Editing a minibinder against an RNase H-like domain from a spider

A phenylalanine on one of the target's helices stood out at this site, with side chains from two binder helices gathered around it. The target was a reverse transcriptase RNase H-like domain-containing protein from Araneus ventricosus, possibly just one domain of it, and the binder was a 92-residue miniprotein. All structures and outcomes here were computed, and none was checked by experiment.

Target sequence: MAKATLLYHPSVDAKLALVTDSRDFAMGGVLQEISSNGPKPLGFFPKKLSPTQCKYSTYDRELLAAYSAIQHFRHLLEARVFTLYVDHKPLIFAFKQKQGKATPRRLKQLDFISQFTTDIKCLPGKGNVVADTLSRICEIQFSSLSDLEL

Starting binder: SYAARQAKLRSLLNFIRKMAPTIIFHARLAKNDESVSPAERRKAVRAFANVLENMFRKGDELFARFGASPELKKELAELYKEYTAEMEKILQ

Folding the sequences together gives this model.
């Protein structure tokens, strides 16, 4: 699909997992459906950071990554149960506390995310999990094309 | 039809254009993951390198099988060269 790399429409009752992160000059995320048959990959989100965003603190870049990924997948995440996995513990605390002195941008982004989920967790050592997810996304995409064949 | 196949192969190329930089991004995250040992970092980076290589190999196989145009073949080769070089830097 032109706007989203969706491989599979999730079932109505399925719980979703969104894993986000940021590093250097980019941010990214992967979206999975969690089911009794194991996780199913739904899509991924890549985006470059602007020069201004590259100068953000680790906290603000991770917040931006989560915010941006939810915007990207909004059509799938609205009114659904999902867990947000981030790799920055202070950000997890931010969703559990009132933000009396946060900047307007932080408040806006935290409020936006809170409208979608408050189930936010850390996933240490997630590299192998993400690699497996991306590999499976590739397999599904290529198999779908082969099935549409000749 | 030939045109329908080229459109589907273009869609595959567009998928690869988005997936390749995503793989690179996560490989860099894995390389710098201080929550795990250096050996575990290297193993994760190798996993991303395998994903990248397998994606391009399968893409090339489908391009050959379904008769990709010279333009599509050139674009895929350019992406492979670019992102293989990026991954090689990460593996070092």
């Amino acid at each position: 699909m032109a706007k989203a790399t969706l491989l599979y429409h999730p079932s109505v009752d399925a719980k979703l997992a969104l894993v986000t992160d940021s590093r250097d000059f980019a941010m990214g995320g992967v979206l999975q459906e969690i089911s009794s048959n194991g996780p199913k990959p739904l899509g991924f989100f890549p985006k470059k950071l602007s020069p201004t965003q590259c100068k953000y603190s680790t906290y603000d870049r991770e917040l931006l990554a989560a915010y941006s990924a939810i915007q990207h997948f909004r059509h799938l995440l609205e009114a659904r149960v999902f867990t947000l996995y981030v790799d920055h513990k202070p950000l997890i605390f931010a969703f559990k506390q009132k933000q009396g002195k946060a900047t307007p941008r932080r408040l806006k982004q935290l409020d936006f995310i809170s409208q979608f989920t408050t189930d936010i967790k850390c996933l240490p050592g997630k590299g192998n999990v993400v690699a497996d997810t991306l590999s499976r996304i590739c397999e599904i995409q290529f198999s779908s094309l082969s099935d549409l064949e000749l | 039809s030939y045109a329908a196949r080229q459109a589907k192969l273009r869609s595959l190329l567009n998928f690869i254009r988005k997936m390749a930089p995503t793989i690179i991004f996560h490989a860099r995250l894995a390389k710098n993951d201080e929550s795990v040992s250096p050996a575990e970092r290297r193993k994760a980076v190798r996993a991303f390198a395998n994903v990248l290589e397998n994606m391009f190999r399968k893409g090339d196989e489908l391009f050959a099988r379904f008769g990709a145009s010279p333009e599509l073949k050139k674009e895929l080769a350019e992406l492979y060269k670019e992102y293989t070089a990026e991954m090689e830097k990460i593996l070092q």

That phenylalanine was the target's F142, and in the starting model the binder's L12, F15, M55, K58 and L62 all leaned on it. The binder's first helix ran from there past the target's L134 and F44 to the strand residues around R23. Its second helix followed the helical stretch of the target that begins near G127. Each mutant was made from the best design so far and compared with it.

The first mutant carried H26W, in the binder's first helix, and predicted affinity rose sharply. The histidine had reached only the target's V130. Tryptophan kept that contact and extended to the target's strand residues V19, T20, D21, G28 and G29, as well as K126. Glycines have no side chain, so they leave room for a flat ring to lie against the backbone, and the larger indole probably filled space that histidine had left empty. H26W was carried forward.

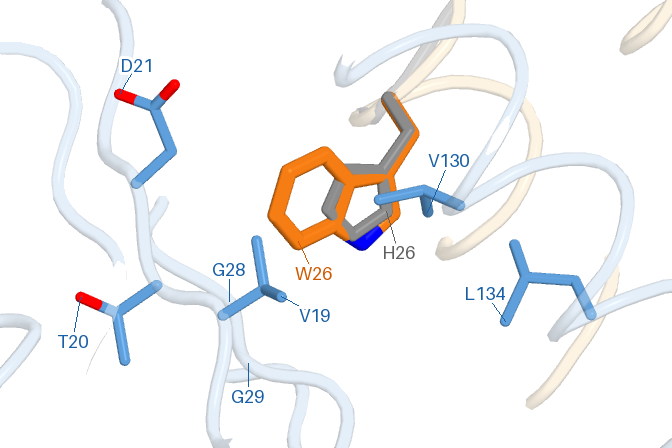
H26W near the target's V19, D21, G28, G29 and V130, with the old side chain gray, the new one orange and target residues blue. In every panel, a dashed line is a polar contact in that particular model; the discussion ignores those that don't recur across predictions.

F48T, in the second helix, made the binder far less likely to bind, by the model. The phenylalanine had rested on the target's G127, V130, A131 and L134, a largely nonpolar helical surface. With threonine the model could not settle on a placement for the binder, so there were no new contacts to read. A short, polar side chain presumably could not cover the same patch. F48 stayed.

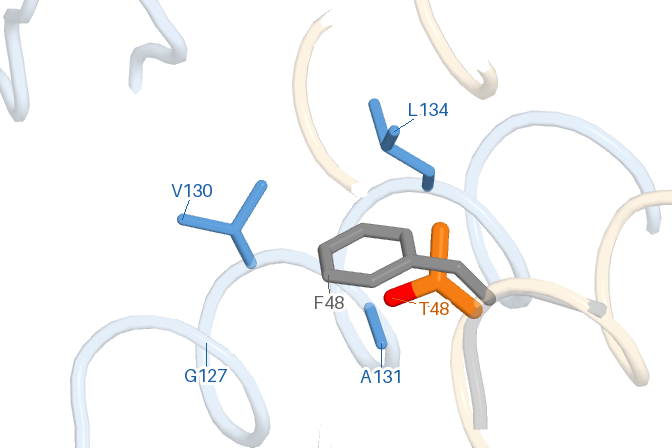
F48T laid onto the earlier design's pose, beside the target's G127, V130, A131 and L134.

Next came F15L and F25M together, both in the first helix, and predicted affinity fell steeply. The binder's F15 had spanned the target's F44, I137, C138, Q141 and F142, whereas leucine held only the last two. F25 had covered the target's S22, R23, A26, M27 and G28, and methionine let go of S22 and R23. Both replacements were hydrophobic, which suggests that the breadth of a ring mattered, though the loss could not be divided between them. Neither edit was kept.

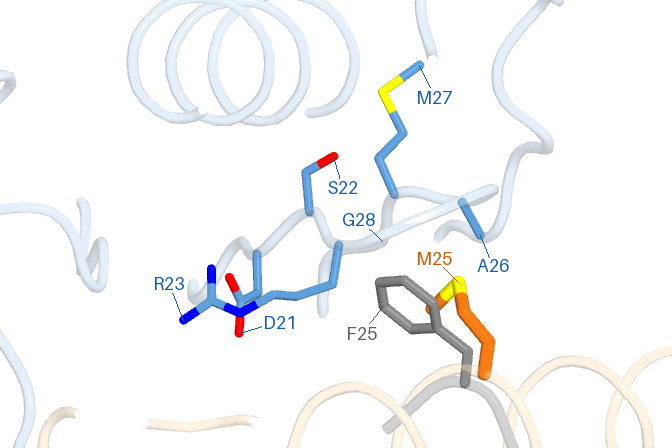
F25M beside the target's S22, R23, A26, M27 and G28.

With K58Y, in the second helix, predicted affinity was essentially unchanged. Lysine had lain against the target's F142, and tyrosine did the same without finding another partner. An aromatic ring apparently offered no more here than the hydrocarbon stretch of a lysine, and the edit was set aside.

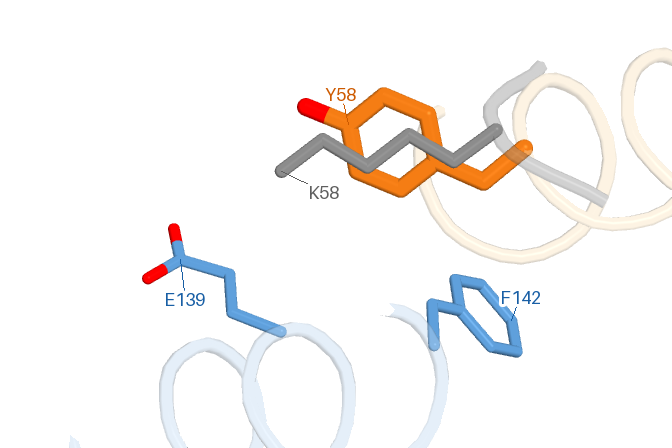
K58Y next to the target's E139 and F142.

F25Y added a single hydroxyl to the binder, and predicted affinity dropped a long way. The tyrosine formed hydrogen bonds to the target's backbone at D21, A26 and G28. However, it lost the phenylalanine's packing on S22 and R23, and the binder's N32 also came away from R23. A buried hydroxyl needs room and must give up its water, so new hydrogen bonds are not always a net gain. Methionine had lost the same two contacts, hinting that this site favored the particular fit of phenylalanine. F25 was retained.

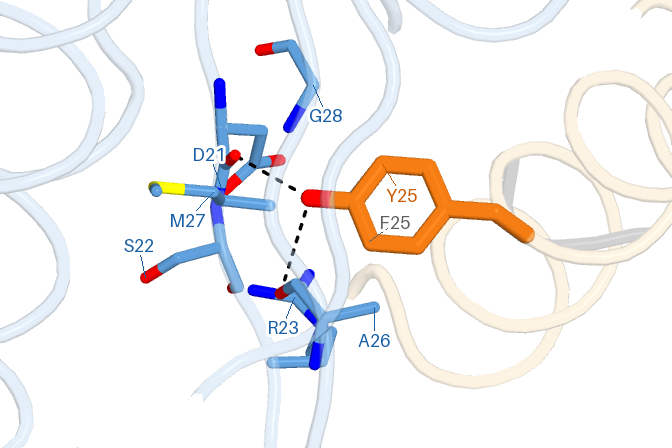
F25Y among the target's D21, S22, R23, A26, M27 and G28.

Another mutant returned to the second helix with F48W. By the model, it was much less likely to bind. As with threonine, no reliable bound arrangement emerged to replace the one in which phenylalanine lay on the target's G127, V130, A131 and L134. Since a smaller and a larger residue had both fared badly, the likely explanation was a close fit with little tolerance either way. The phenylalanine remained.

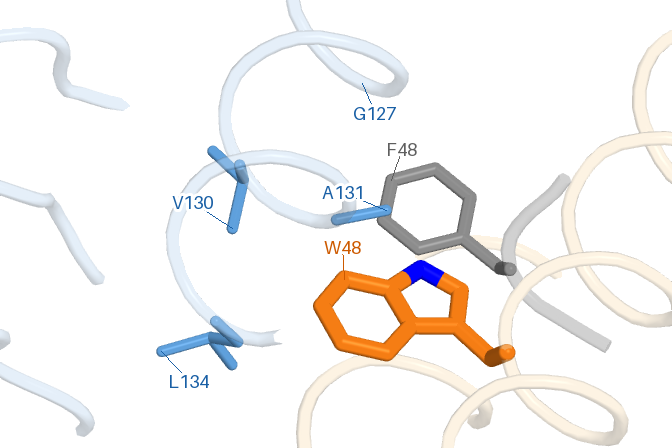
F48W with the target's G127, V130, A131 and L134.

The edit R28E reversed a charge on the binder's first helix, and predicted affinity rose. The original arginine had only grazed the target's R23, placing two positive groups near each other. Glutamate packed against R23 and formed a salt bridge with it, although the binder's N32 lost its own contact there. Exchanging a probable repulsion for an attraction would account for the gain. The best design so far now held H26W and R28E.

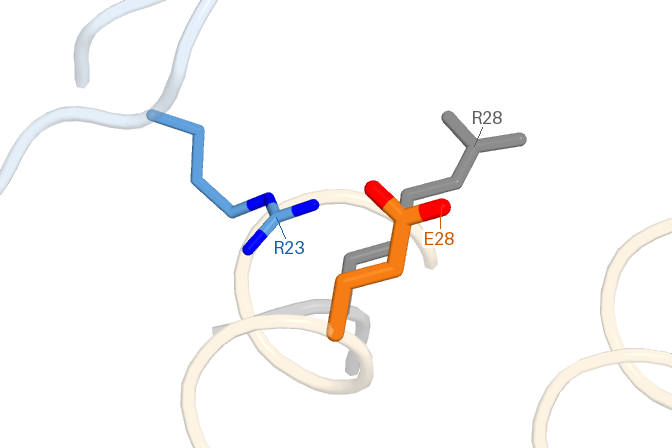
R28E beside the target's R23.

R65K, in the second helix, left predicted affinity about where it was. Arginine had brushed the target's S146 and L150, and lysine made no lasting contact at all. The charge was preserved, and those glancing contacts seemed to be worth little. The edit was not adopted.

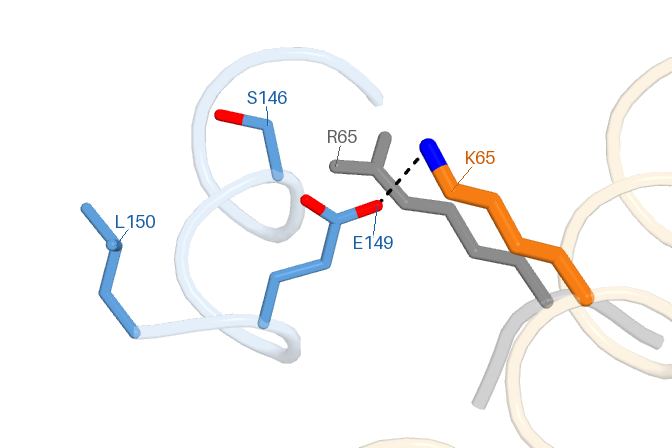
R65K near the target's S146, E149 and L150.

A mutant with L62F, in the same helix, was about as likely to bind as the best design so far, by the model. Leucine had touched the target's F142, and phenylalanine added L145 and S146. Meanwhile the binder's F15 and I16 both lost contact with F142, so the new packing may simply have offset what disappeared nearby. Leucine stayed in place.

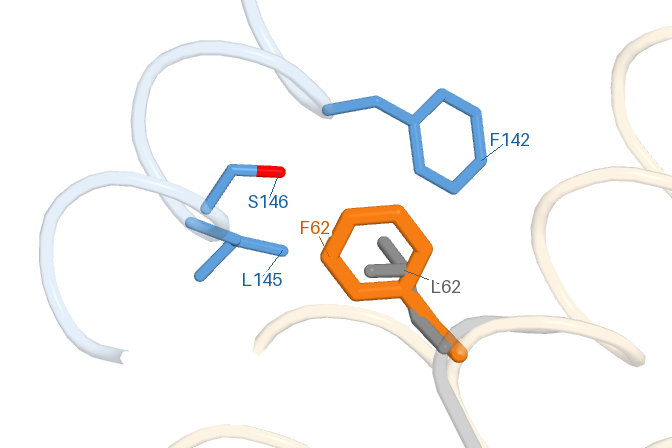
L62F against the target's F142, L145 and S146.

K8R, early in the first helix, made no real difference to predicted affinity. In the best design so far, the lysine formed a salt bridge with the target's E149. Arginine gave that up and lay against L145. E149 sits in a loop at the very end of the target chain, where a charge pair is probably exposed to water and easily traded away. K8 was left as it was.

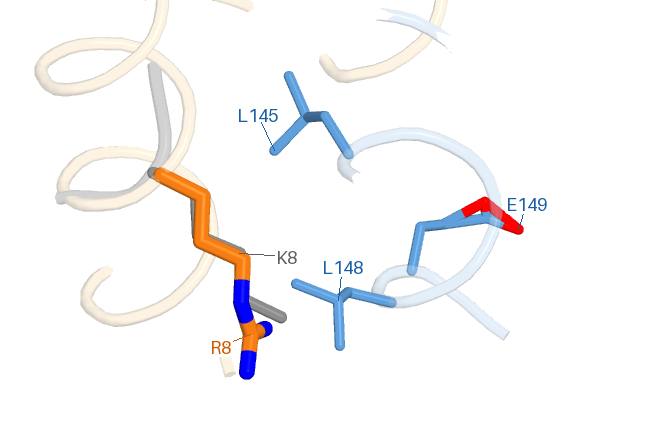
K8R near the target's L145, L148 and E149.

Predicted affinity also held steady with A30G, in the first helix. Alanine had made only faint contact with the target's G127, and glycine had no consistent partner. The methyl group evidently contributed little to the interface, and the edit was not carried forward.

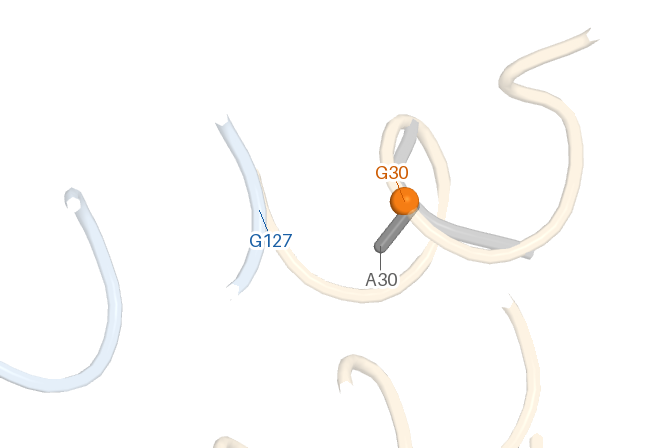
A30G beside the target's G127.

The following mutant combined L12V in the first helix with M55Y in the second, and predicted affinity fell. Valine kept the leucine's contacts with the target's F142 and L145. Tyrosine kept the methionine's contacts with C138 and F142, added L134, and hydrogen bonded to the backbone of L134 and C138. The binder's K58 even gained a salt bridge with the target's E139, and its L62 reached S146. But the binder's F15 lost the target's F44, I137 and C138. The bulky tyrosine may have crowded that ring out of its seat, though a role for the shorter valine could not be excluded. Both edits were dropped.

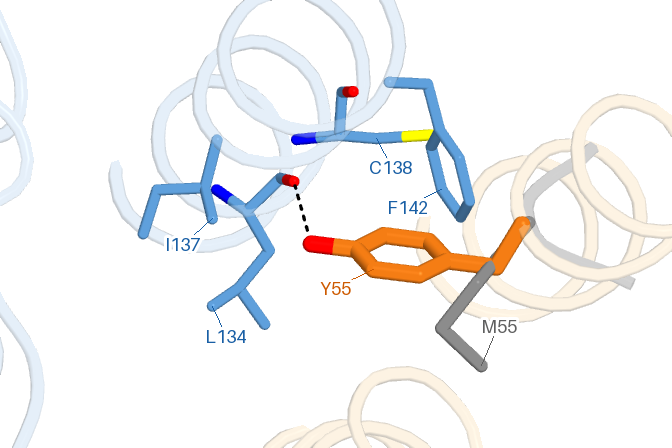
M55Y among the target's L134, I137, C138 and F142.

F66K, far along the second helix, produced no clear change in predicted affinity. Phenylalanine had rested on the target's E149, while lysine only skimmed L145, S146, L148 and E149. The binder's F15 and L62 also slipped off F142 with no evident penalty. This edge of the interface did not seem to need an aromatic residue, but the edit brought no benefit and was left out.

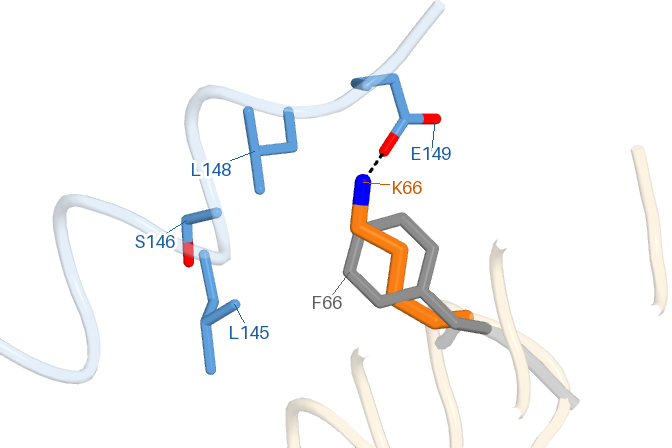
F66K near the target's L145, S146, L148 and E149.

P21F in the first helix was then paired with L62F in the second. This mutant was more likely to bind, by the model. Proline had made no sustained contact with the target, whereas phenylalanine reached the target's strand residues A26, P46 and K48. F62 behaved as before, covering F142, L145 and S146 while the binder's F15 and I16 left F142. Because L62F alone had changed little on the same background, the gain most likely came from P21F, by itself or in combination. Its ring covered new surface, and removing a proline may also have steadied the helix. Both edits joined the best design so far.

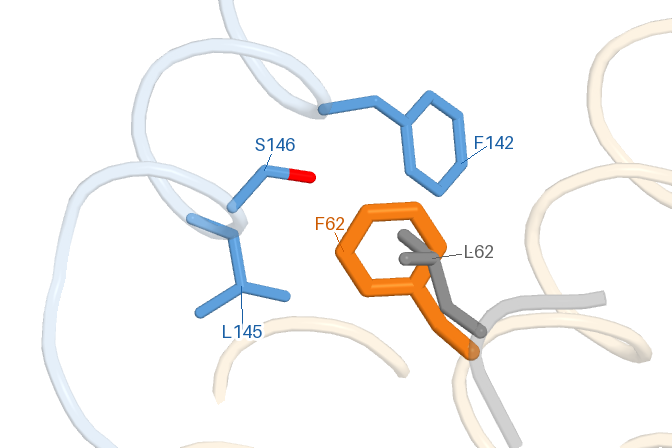
L62F with the target's F142, L145 and S146.

With I23W, in the first helix, predicted affinity fell heavily. Isoleucine had only just reached the target's L134, and tryptophan pressed on both L134 and S135. Elsewhere, though, the binder's W26 lost the target's V19, its L29 lost R23, and its F48 lost L134. The indole probably took up space its neighbors needed and shifted them from their positions. I23 was kept.

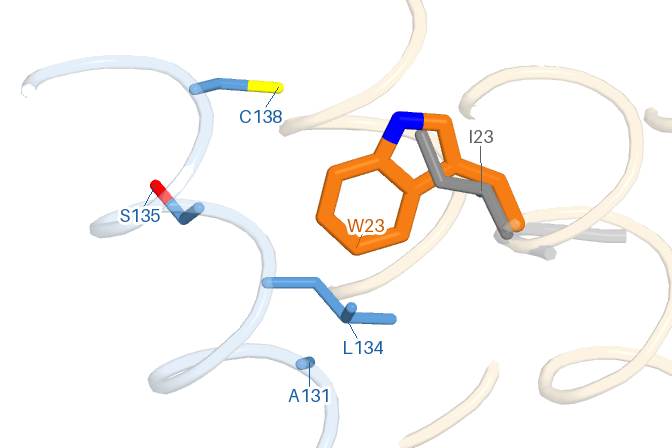
I23W beside the target's A131, L134, S135 and C138.

W26M and E28A were made together, and the model rated the resulting binder far less likely to bind. Methionine touched only the target's V130, giving up the tryptophan's reach to V19, T20, D21, G29 and K126. Alanine could not form the salt bridge and scarcely met R23. The binder's D33 gained a hydrogen bond to the backbone of the target's G125, and its V51 picked up A131, but these did not make up the difference. The result agreed with the earlier gains at both positions without showing each edit's share. W26 and E28 stayed.

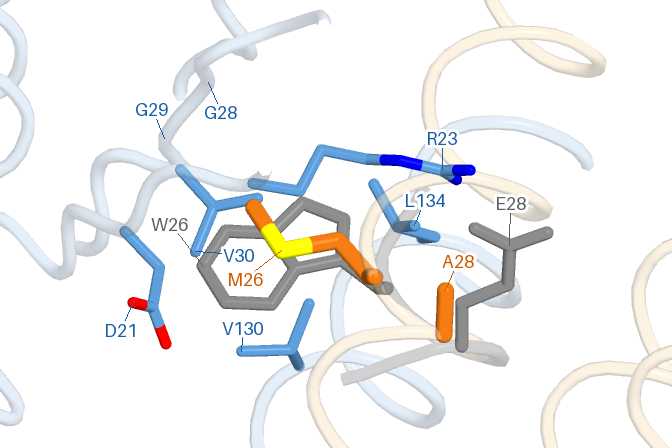
W26M and E28A near the target's D21, R23, G28, G29, V30 and V130.

V51I and F62E, both in the second helix, together left predicted affinity much the same. Valine had contacted the target's L134 and S135, and isoleucine shifted to A131 and S135. Glutamate kept the contact with F142 but lost L145 and S146. Unless the two edits canceled each other, this was another sign that position 62 did not depend on a ring. Neither was adopted.

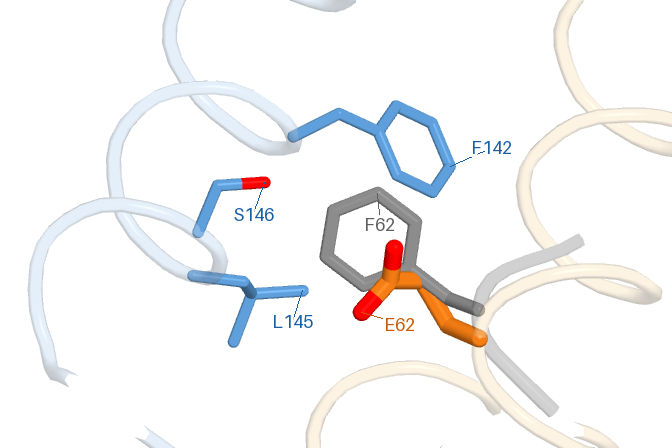
F62E next to the target's F142, L145 and S146.

The best design overall carried P21F, H26W, R28E and L62F. Its predicted affinity was far above that of the starting binder, and the model was confident about its interface.

Final binder: SYAARQAKLRSLLNFIRKMAFTIIFWAELAKNDESVSPAERRKAVRAFANVLENMFRKGDEFFARFGASPELKKELAELYKEYTAEMEKILQ

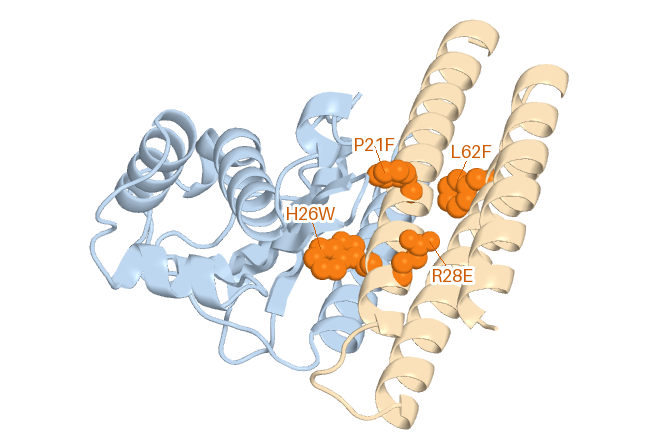
The final complex, with the target pale blue, the binder pale orange and the side chains that differ from the start as orange spheres.

For this target, the predictions favor well-fitted aromatic rings over the strands and the adjoining helical surface. On the binder, that means tryptophan at 26, reaching from the target's V130 to V19, D21 and G29, phenylalanine at 25 across S22 to G28, and phenylalanine at 48 on G127, V130, A131 and L134. They also favor glutamate at binder position 28 to pair with the target's R23. Phenylalanines at 21, against the target's A26, P46 and K48, and at 15, against F44, I137 and C138, look valuable too, though neither position was edited alone.

Binder positions 8, 30, 58, 62, 65 and 66, mostly around the target's F142 and the end of its chain, tolerated the edits tried and offered little predicted gain. The predictions argue against making position 48 smaller or larger, adding a hydroxyl at 25, and putting a bulky ring at 23 or perhaps 55. New contacts were favored where they reached unused surface or matched a charge, and disfavored where they came at the expense of the binder's packing at 15, 25, 26 or 48.